Target, a nucleoside 2-deoxyribosyltransferase from Alphaproteobacteria: MRSIYLAGPDVFYPDGAQRLAAKADMVRAAGYLPIHAGVMAYPECDNRFATGCAISAVNELCLRGADILMANLTPLRGVGADTGTVFELAFMAALNRPIFGYTEDSRPHLQRIRDHYQADAMSDADGVLRSPDGLMVEHHDMTDNLMIDGAVSHRLGRILRPQFPDESPVDVFSRCLEIVIQKDDMVQRRLGKSYDTIPLPPANCP

Starting binder, a nanobody: QVQLQESGGGLVQAGGSLRLSCAASGSTSSIYMMGWYRQAPGKQREFVAISFREVIRLAGSVKGRFTISRDNAKNTVYLQMNSLEPEDTAVYYCNVITSKGSYWGQGTQVTVSA

A model of the two together, with the target as the first chain:
């Protein structure tokens, strides 16, 4: 049975256990094995730092064993995806496994930047697009940082956004899972290949 | 709440066919998935087939022999089982996923004699 690692900031919400259980129920019903924080037996250690490192080690073992990543890339504490989720995504990208993304934020990346600064980004004298604080703004018609959108796009997925402002989070997740089911043959072929036979992404175009 | 009514099980000889149905009633406005699982004596419940939104998925063991279809107007899913084998003998359970949760039928017995 192919497994799906459910990554995302869900665990940080007050109702995080319920959110993860609902997603896991859909994944299991679709004939996949759901892997998520709600089913992990995390160790307690002598101090908080050691406990955090042990949790990280358990999650890395689970990622190594997972066939597919579904990543909730909803921004957490800023304009970008949760950093723990991005780490897990990068881990699966290094293993070259299928990655599917979704978000509860309907805005493309540039709009998230505009909203954060409550101002447009402007080109400087060298033609570089900059936010009001002078930082460069990358703009490639993407949802998040180009490393995130690129990693997903090279590995069968896209980052699905809500199709309308009040599309429910469950509906967005279900559309992402529908794509995983639709691409099941491509997933199987990718997992059946050795890492050495999967070509690196082309430098000039995805 | 969603109530599920399964039907169509029974006894059939190897090579025969059966058609299972499962009708959902109650709070059915947000059905994402309707599907079939089975449990043979002494075994774990296993995936058979699902209709999820606009896609279907079948277990490898039943591909080419079973088909799944859905009548959204009646909130009913069908499992057409052809070329039945003794190994298909099990209790078949309907499963429905809505925005409110997961619901299971009580099961219908399918027995395939040699």
């Amino acid at each position: 049975m192919r497994s799906i690692y459910l990554a995302g900031p869900d665990v940080f919400y007050p109702d995080g256990a319920q959110r993860l259980a609902a997603k896991a129920d859909m994944v299991r019903a679709a004939g996949y094995l759901p892997i998520h924080a709600g089913v992990m037996a995390y160790p307690e250690c002598d101090n908080r730092f050691a406990t955090g490192c042990a949790i990280s080690a358990v999650n890395e073992l689970c990622l190594r064993g997972a066939d597919i990543l579904m990543a909730n890339l909803t921004p957490l504490r800023g304009v970008g995806a949760d950093t723990g989720t991005v780490f897990e995504l990068a881990f699966m990208a290094a293993l070259n496994r299928p990655i599917f993304g979704y978000t509860e934020d309907s805005r493309p990346h540039l709009q998230r930047i505009r909203d954060h600064y409550q101002a447009d980004a402007m080109s400087d004298a060298d033609g570089v697009l900059r936010s009001p604080d002078g930082l460069m703004v990358e703009h490639h018609d993407m949802t998040d940082n180009l490393m995130i959108d690129g990693a997903v796009s090279h590995r069968l997925g896209r980052i699905l956004r809500p199709q309308f402002p009040d599309e429910s989070p469950v509906d967005v997740f279900s559309r992402c899972l529908e794509i995983v089911i639709q691409k099941d043959d491509m997933v199987q072929r990718r997992l059946g290949k050795s890492y050495d036979t999967i070509p690196l992404p082309p430098a000039n175009c995805p | 709440q969603v109530q599920l009514q399964e039907s169509g099980g029974g006894l059939v000889q190897a090579g025969g066919s059966l058609r299972l149905s499962c009708a959902a009633s109650g709070s059915t406005s947000s059905i994402y998935m309707m599907g079939w699982y089975r449990q043979a004596p002494g075994k774990q419940r296993e995936f058979v087939a699902i209709s999820f939104r606009e896609v279907i998925r079948l277990a490898g063991s039943v591909k080419g022999r079973f088909t799944i279809s859905r009548d959204n107007a009646k909130n009913t899913v069908y499992l057409q089982m052809n070329s039945l084998e003794p190994e298909d003998t099990a209790v078949y359970y309907c499963n429905v996923i809505t925005s409110k949760g997961s619901y299971w039928g009580q099961g219908t017995q399918v027995t395939v004699s040699a």

The site on the target comprised two helical stretches, D25 to A30 and V170 to D185, along with loop residues R2, G31 and Y32. The nanobody met it with its three CDR loops and part of its framework. Numbering runs sequentially along each chain, without an antibody scheme.

Every structure and every effect on binding described here was computed, not measured. Each variant was compared with the parent, meaning the best design up to that point.

## Variant 1: F52K

The binder's F52, in CDR2, lay against target residues S174, L177, E178 and I181. F52K was expected to lower affinity sharply. The variant could not be placed reliably on the target. Lysine might seem a good partner for E178, but it probably covered the greasy L177 and I181 poorly.

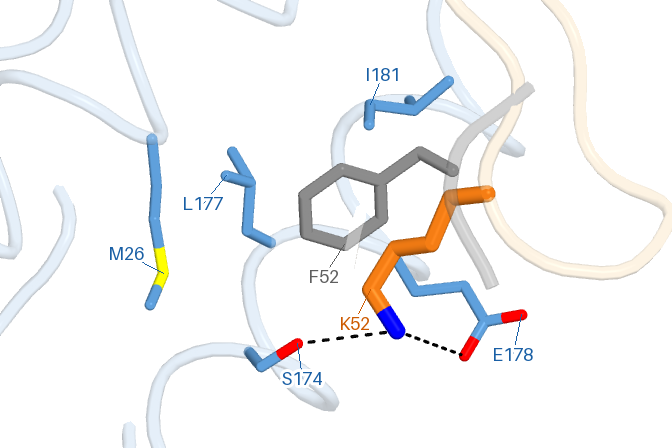
F52K beside target M26, S174, L177, E178 and I181, with the old side chain gray, the new one orange and the target's residues blue. These views use one predicted model apiece and draw its polar contacts as dashes; the text follows the consensus of the predictions, so the two can differ.

## Variant 2: N95S

N95, in the binder's CDR3, only grazed target A29. The N95S change was predicted to help binding, and this variant became the parent. Serine made no lasting contact, and binder M33 lost touch with A29, so the contacts did not explain the gain.

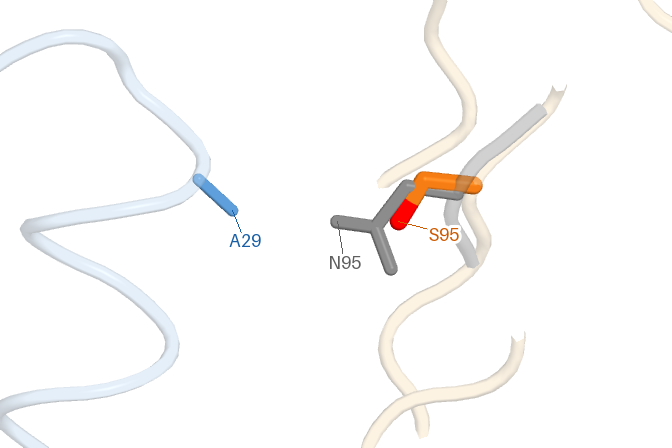
N95S near target A29.

## Variant 3: S30N and R53G

Binder S30 had no regular partner, while R53 in CDR2 hydrogen-bonded to target S174, leaned on R175 and formed a salt bridge with E178. Together, S30N and R53G rendered the modelled binder far less potent. No dependable pose emerged. Losing the arginine was the natural suspect, though this pair could not separate the two effects.

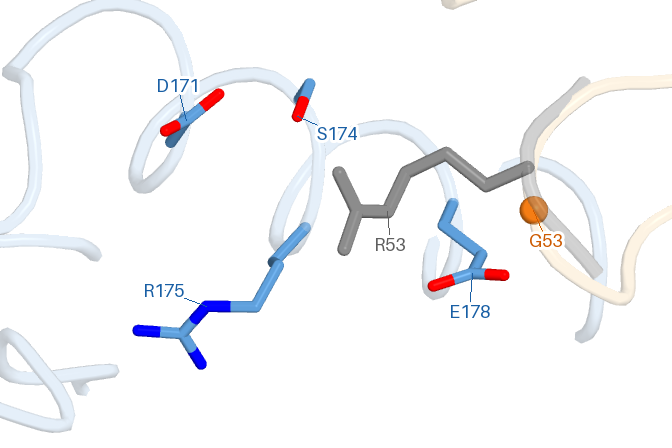
R53G with target D171, S174, R175 and E178, the variant overlaid on the parent's pose.

## Variant 4: R53G

Here R53G came alone, removing the binder side chain that reached target S174, R175 and E178. Swapped into the parent, it severely impaired predicted binding. The pose was again uncertain, so S30N was not needed for the damage. Glycine cannot pair with the charge of E178, and it may also have loosened the loop.

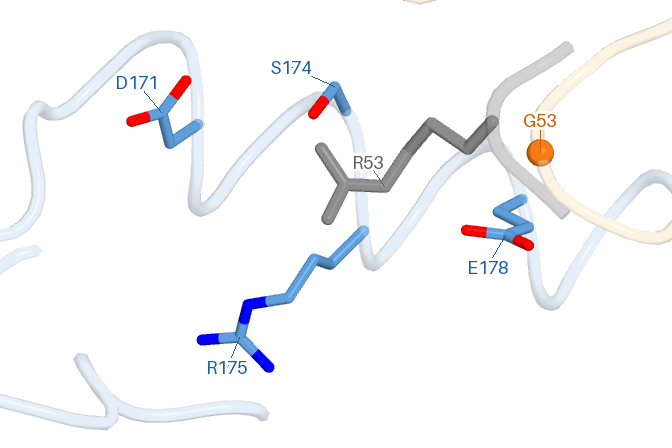
R53G near target D171, S174, R175 and E178.

## Variant 5: I56P and S102G

Binder I56 just brushed target I181, and S102 did the same to D25. The combination of I56P and S102G was expected to lower affinity greatly. Neither new residue kept a contact, and in the binder's framework, Y37 eased off target A29 and F47 off G31. Proline restricts a backbone and glycine frees it, so either could have disturbed the loops.

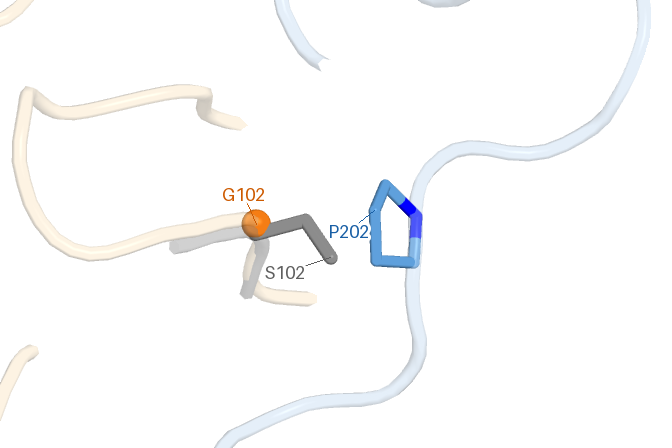
S102G and target P202, with the parent overlaid on the variant's pose.

## Variant 6: Y32R

The binder's Y32, in CDR1, rested on target M26, V170, D171 and S174, with a hydrogen bond to D171. The Y32R change helped predicted binding greatly and was carried forward.

Arginine kept the contacts with M26 and V170 but showed no salt bridge to D171. Next door, binder M33 settled onto target M26, A29 and A30, while binder Y37 lost its hold on A29 and R53 its hydrogen bond to S174. The gain may have come from a flexible side chain letting CDR1 sit more snugly on the nonpolar patch.

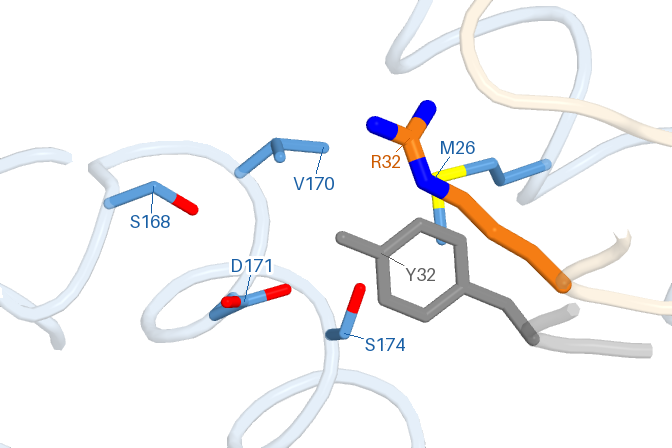
Y32R among target M26, S168, V170, D171 and S174.

## Variant 7: F52S

Binder F52 now spanned both helices, touching target M26 as well as S174, L177, E178 and I181. F52S rendered the binder much less potent in the prediction. Serine reached only E178, with a hydrogen bond, and the pose shifted. Binder M33 moved from M26 toward L177 and E178, and R32 traded M26 and V170 for a salt bridge with D171. New polar bonds apparently could not make up for the missing ring.

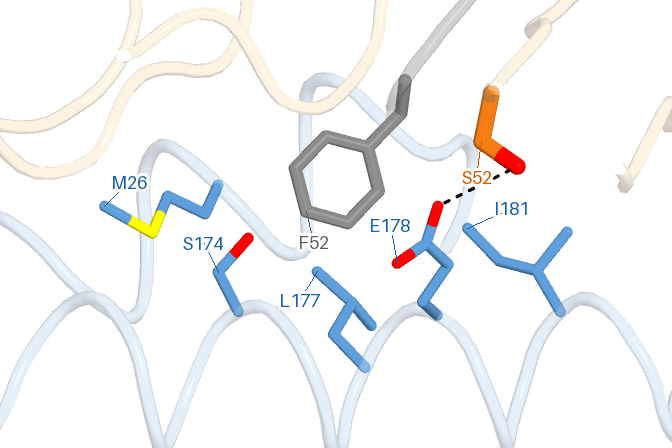
F52S beside target M26, S174, L177, E178 and I181.

## Variant 8: I50G

I50, in the binder's CDR2, covered target A29 and A30. Introduced into the parent, I50G badly impaired computed binding. The model found no convincing arrangement for the complex. Alanines offer only small methyl groups, so the binder probably had to supply the bulk here, and glycine has none.

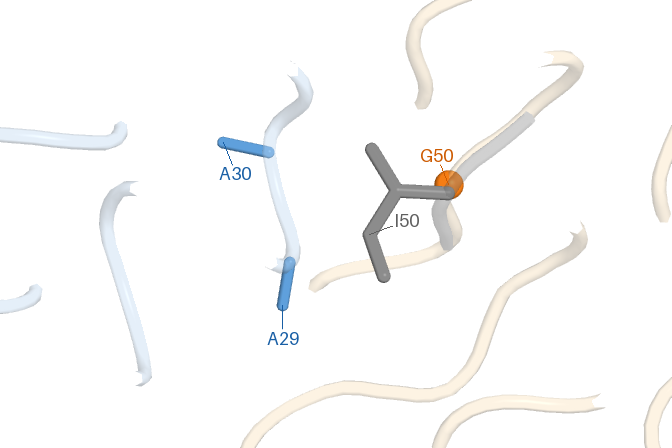
I50G near target A29 and A30.

## Variant 9: R53T

Binder R53 still lay along target S174 and formed its salt bridge with E178. R53T was expected to lower affinity steeply. The binder's position became uncertain. Threonine is polar but short and uncharged, which suggested that reach and positive charge mattered here.

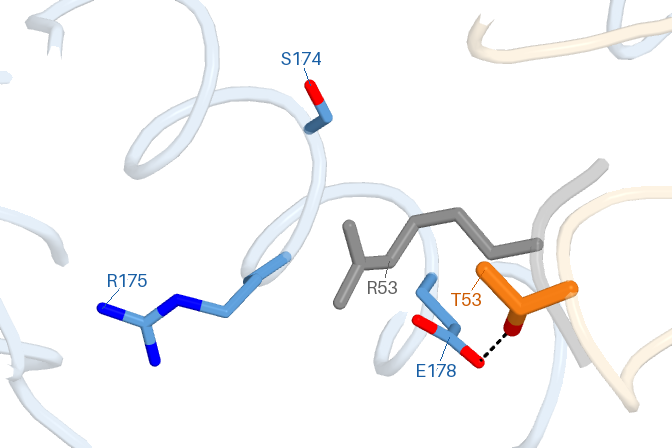
R53T near target S174, R175 and E178.

## Variant 10: R32K and I50L

Binder R32 touched target M26 and V170, and I50 touched A29 and A30. The conservative pair R32K and I50L hurt predicted binding badly. Lysine formed a salt bridge with D171 but left M26 and V170, leucine kept only A30, and binder R57 no longer lay against target D184. Both replacements gave up nonpolar contact, so neither could be singled out.

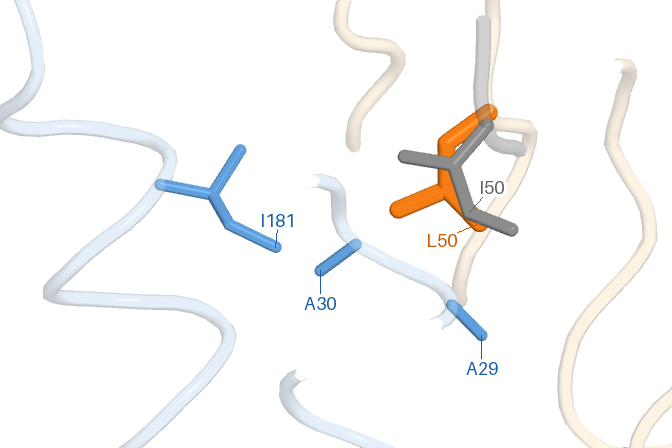
I50L beside target A29, A30 and I181.

## Variant 11: I50Y and I56L

Binder I50 sat over target A29 and A30, while I56 skimmed I181. I50Y with I56L rendered the modelled binder far less potent. No trustworthy pose remained. Tyrosine may have been too large for the space over the alanines, though I56L could have contributed.

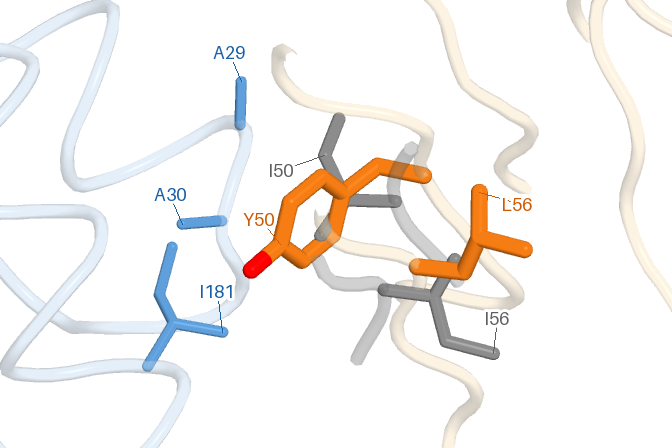
I50Y and I56L near target A29, A30 and I181.

## Variant 12: I56T and S95N

Binder I56 and S95 lay at the fringe, in faint contact with target I181 and A29 respectively. Swapped into the parent, I56T and S95N boosted predicted binding, and both were kept. The new residues touched the same partners just as lightly, leaving the gain unexplained. S95N undid a previously helpful replacement, so either I56T outweighed it or the preference at position 95 depended on the rest of the binder.

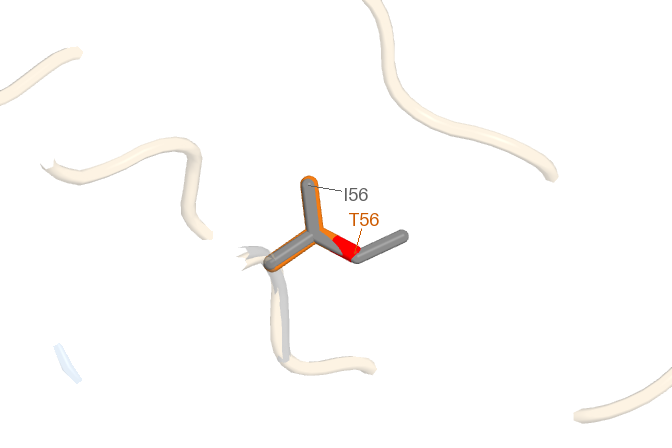
I56T, with no target residue close enough to be drawn.

## Variant 13: F52W

Binder F52 bridged target M26 and the helical face from S174 to I181. F52W was expected to lower affinity by a wide margin. The variant had no well-defined pose. Tryptophan preserved the aromatic character, but its larger ring system probably did not fit.

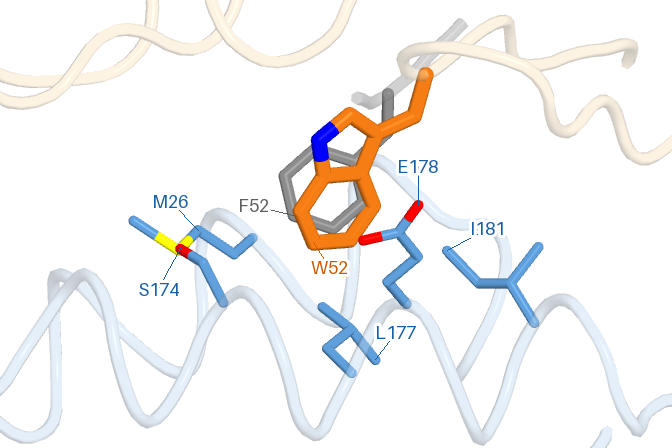
F52W beside target M26, S174, L177, E178 and I181.

## Variant 14: M33F

M33, in the binder's CDR1, nestled against target M26, A29 and A30. The M33F change hurt computed binding severely. The complex could not be modelled with confidence. A rigid ring was probably unable to follow a surface that methionine could bend around.

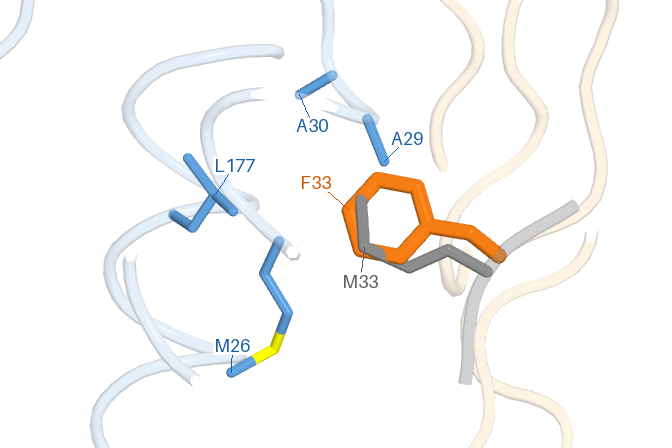
M33F near target M26, A29, A30 and L177.

## Variant 15: F52L and T56S

Binder F52 touched target M26, S174, L177, E178 and I181, while T56 grazed I181. F52L and T56S rendered the binder much less potent in the model. Serine still grazed I181, but leucine lost M26 and S174. Binder R53 also came away from S174 and R57 loosened against D184, although R32 gained a salt bridge with D171. Leucine seemed too small to span the helices, but its effect was not isolated.

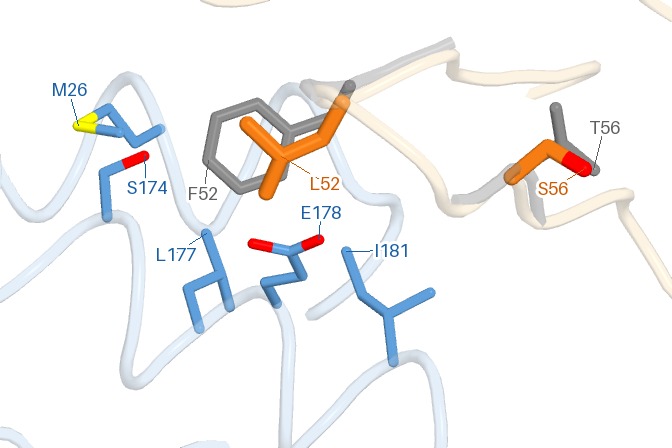
F52L and T56S with target M26, S174, L177, E178 and I181.

## Variant 16: R32H and S102R

Binder R32 leaned on target M26 and V170, and S102 lightly met D25. Placed in the parent, R32H and S102R strongly impaired predicted binding. Histidine held no consistent contact, and the new arginine sat near the target's R28, which is also positive. Lost packing, charge repulsion or both could have been responsible.

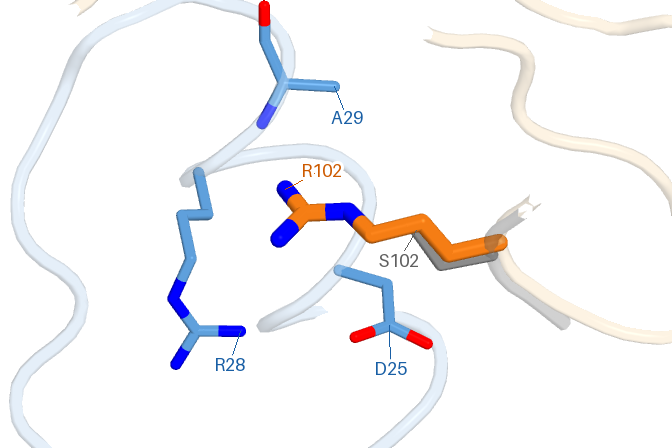
S102R near target D25, R28 and A29.

## Variant 17: M33I and R53G

Binder M33 covered target M26, A29 and A30, and R53 engaged S174 and E178. M33I with R53G was expected to lower affinity drastically. No reliable pose was found. R53G alone had done as much in an earlier parent, so this said little about isoleucine at position 33.

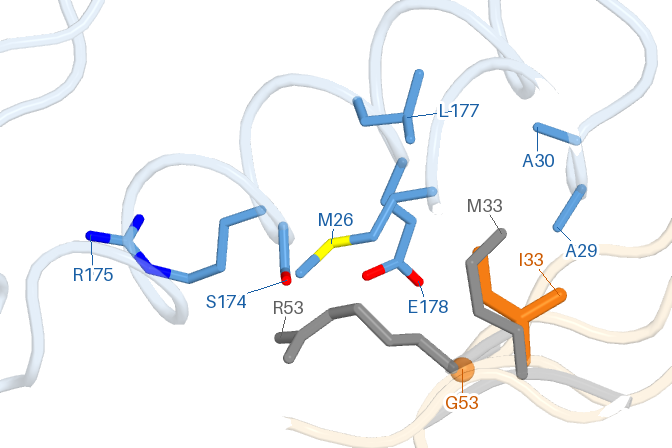
M33I and R53G with target M26, A29, A30, S174, R175, L177 and E178.

## Variant 18: R32H and F52A

Binder R32 and F52 shared target M26, with R32 also reaching V170 and F52 the face from S174 to I181. The R32H and F52A changes together hurt predicted binding greatly. Histidine kept only M26 and alanine only E178. Binder M33 left A29 and A30 for L177, and R53 lost S174, while I97 and S102 gained contact with M26 and D25 respectively. The drift of M33 echoed F52S and suggested a gap left by the ring, though R32H may have added to the loss.

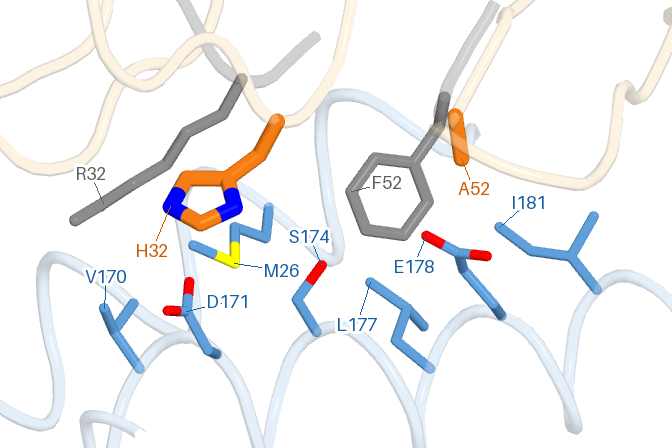
F52A and R32H among target M26, V170, D171, S174, L177, E178 and I181.

## What this target wants

The best design was variant 12, which differed from the start by Y32R and I56T and was predicted to bind far better, with a confidently modelled interface.

Final sequence: QVQLQESGGGLVQAGGSLRLSCAASGSTSSIRMMGWYRQAPGKQREFVAISFREVTRLAGSVKGRFTISRDNAKNTVYLQMNSLEPEDTAVYYCNVITSKGSYWGQGTQVTVSA

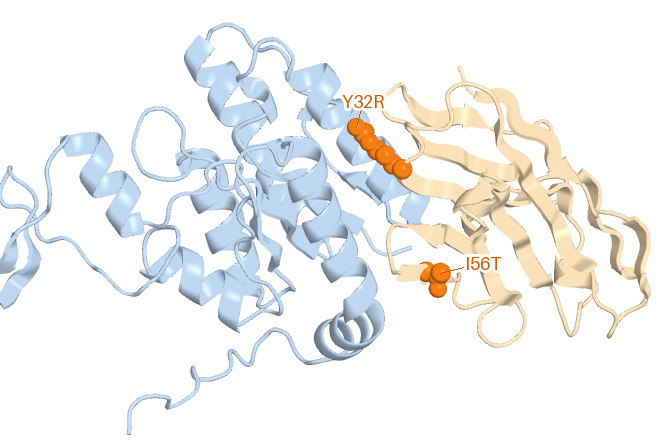
The final complex, with the target pale blue, the binder pale orange and the side chains that differ from the start as orange spheres.

The predictions favored closely fitted nonpolar side chains over target M26, A29, A30, L177 and I181. That meant phenylalanine at binder position 52, flexible methionine at 33 and isoleucine at 50. Every variant that changed one of them, to something larger, smaller or similar in size, fared much worse.

They also favored arginine at two binder positions: 53, to pair with target E178, and 32, to lie along M26 and V170. A salt bridge from position 32 to D171 appeared only in poorer variants and seemed no substitute for packing.

Other binder contacts in the final model were never varied. Y37 and F47 met the target from R28 to G31, I97 touched D25 and A29, and the E54 backbone and V55 engaged the helix around E178. R57 and K63 formed salt bridges with D184 and D185. Positions 56 and 95 lay at the edge, with no clear chemical rule.

The computed results argued against resizing the central side chains, trading nonpolar contact for polar bonds, removing the charge that faces E178 and, more tentatively, placing a positive charge beside the target's R28.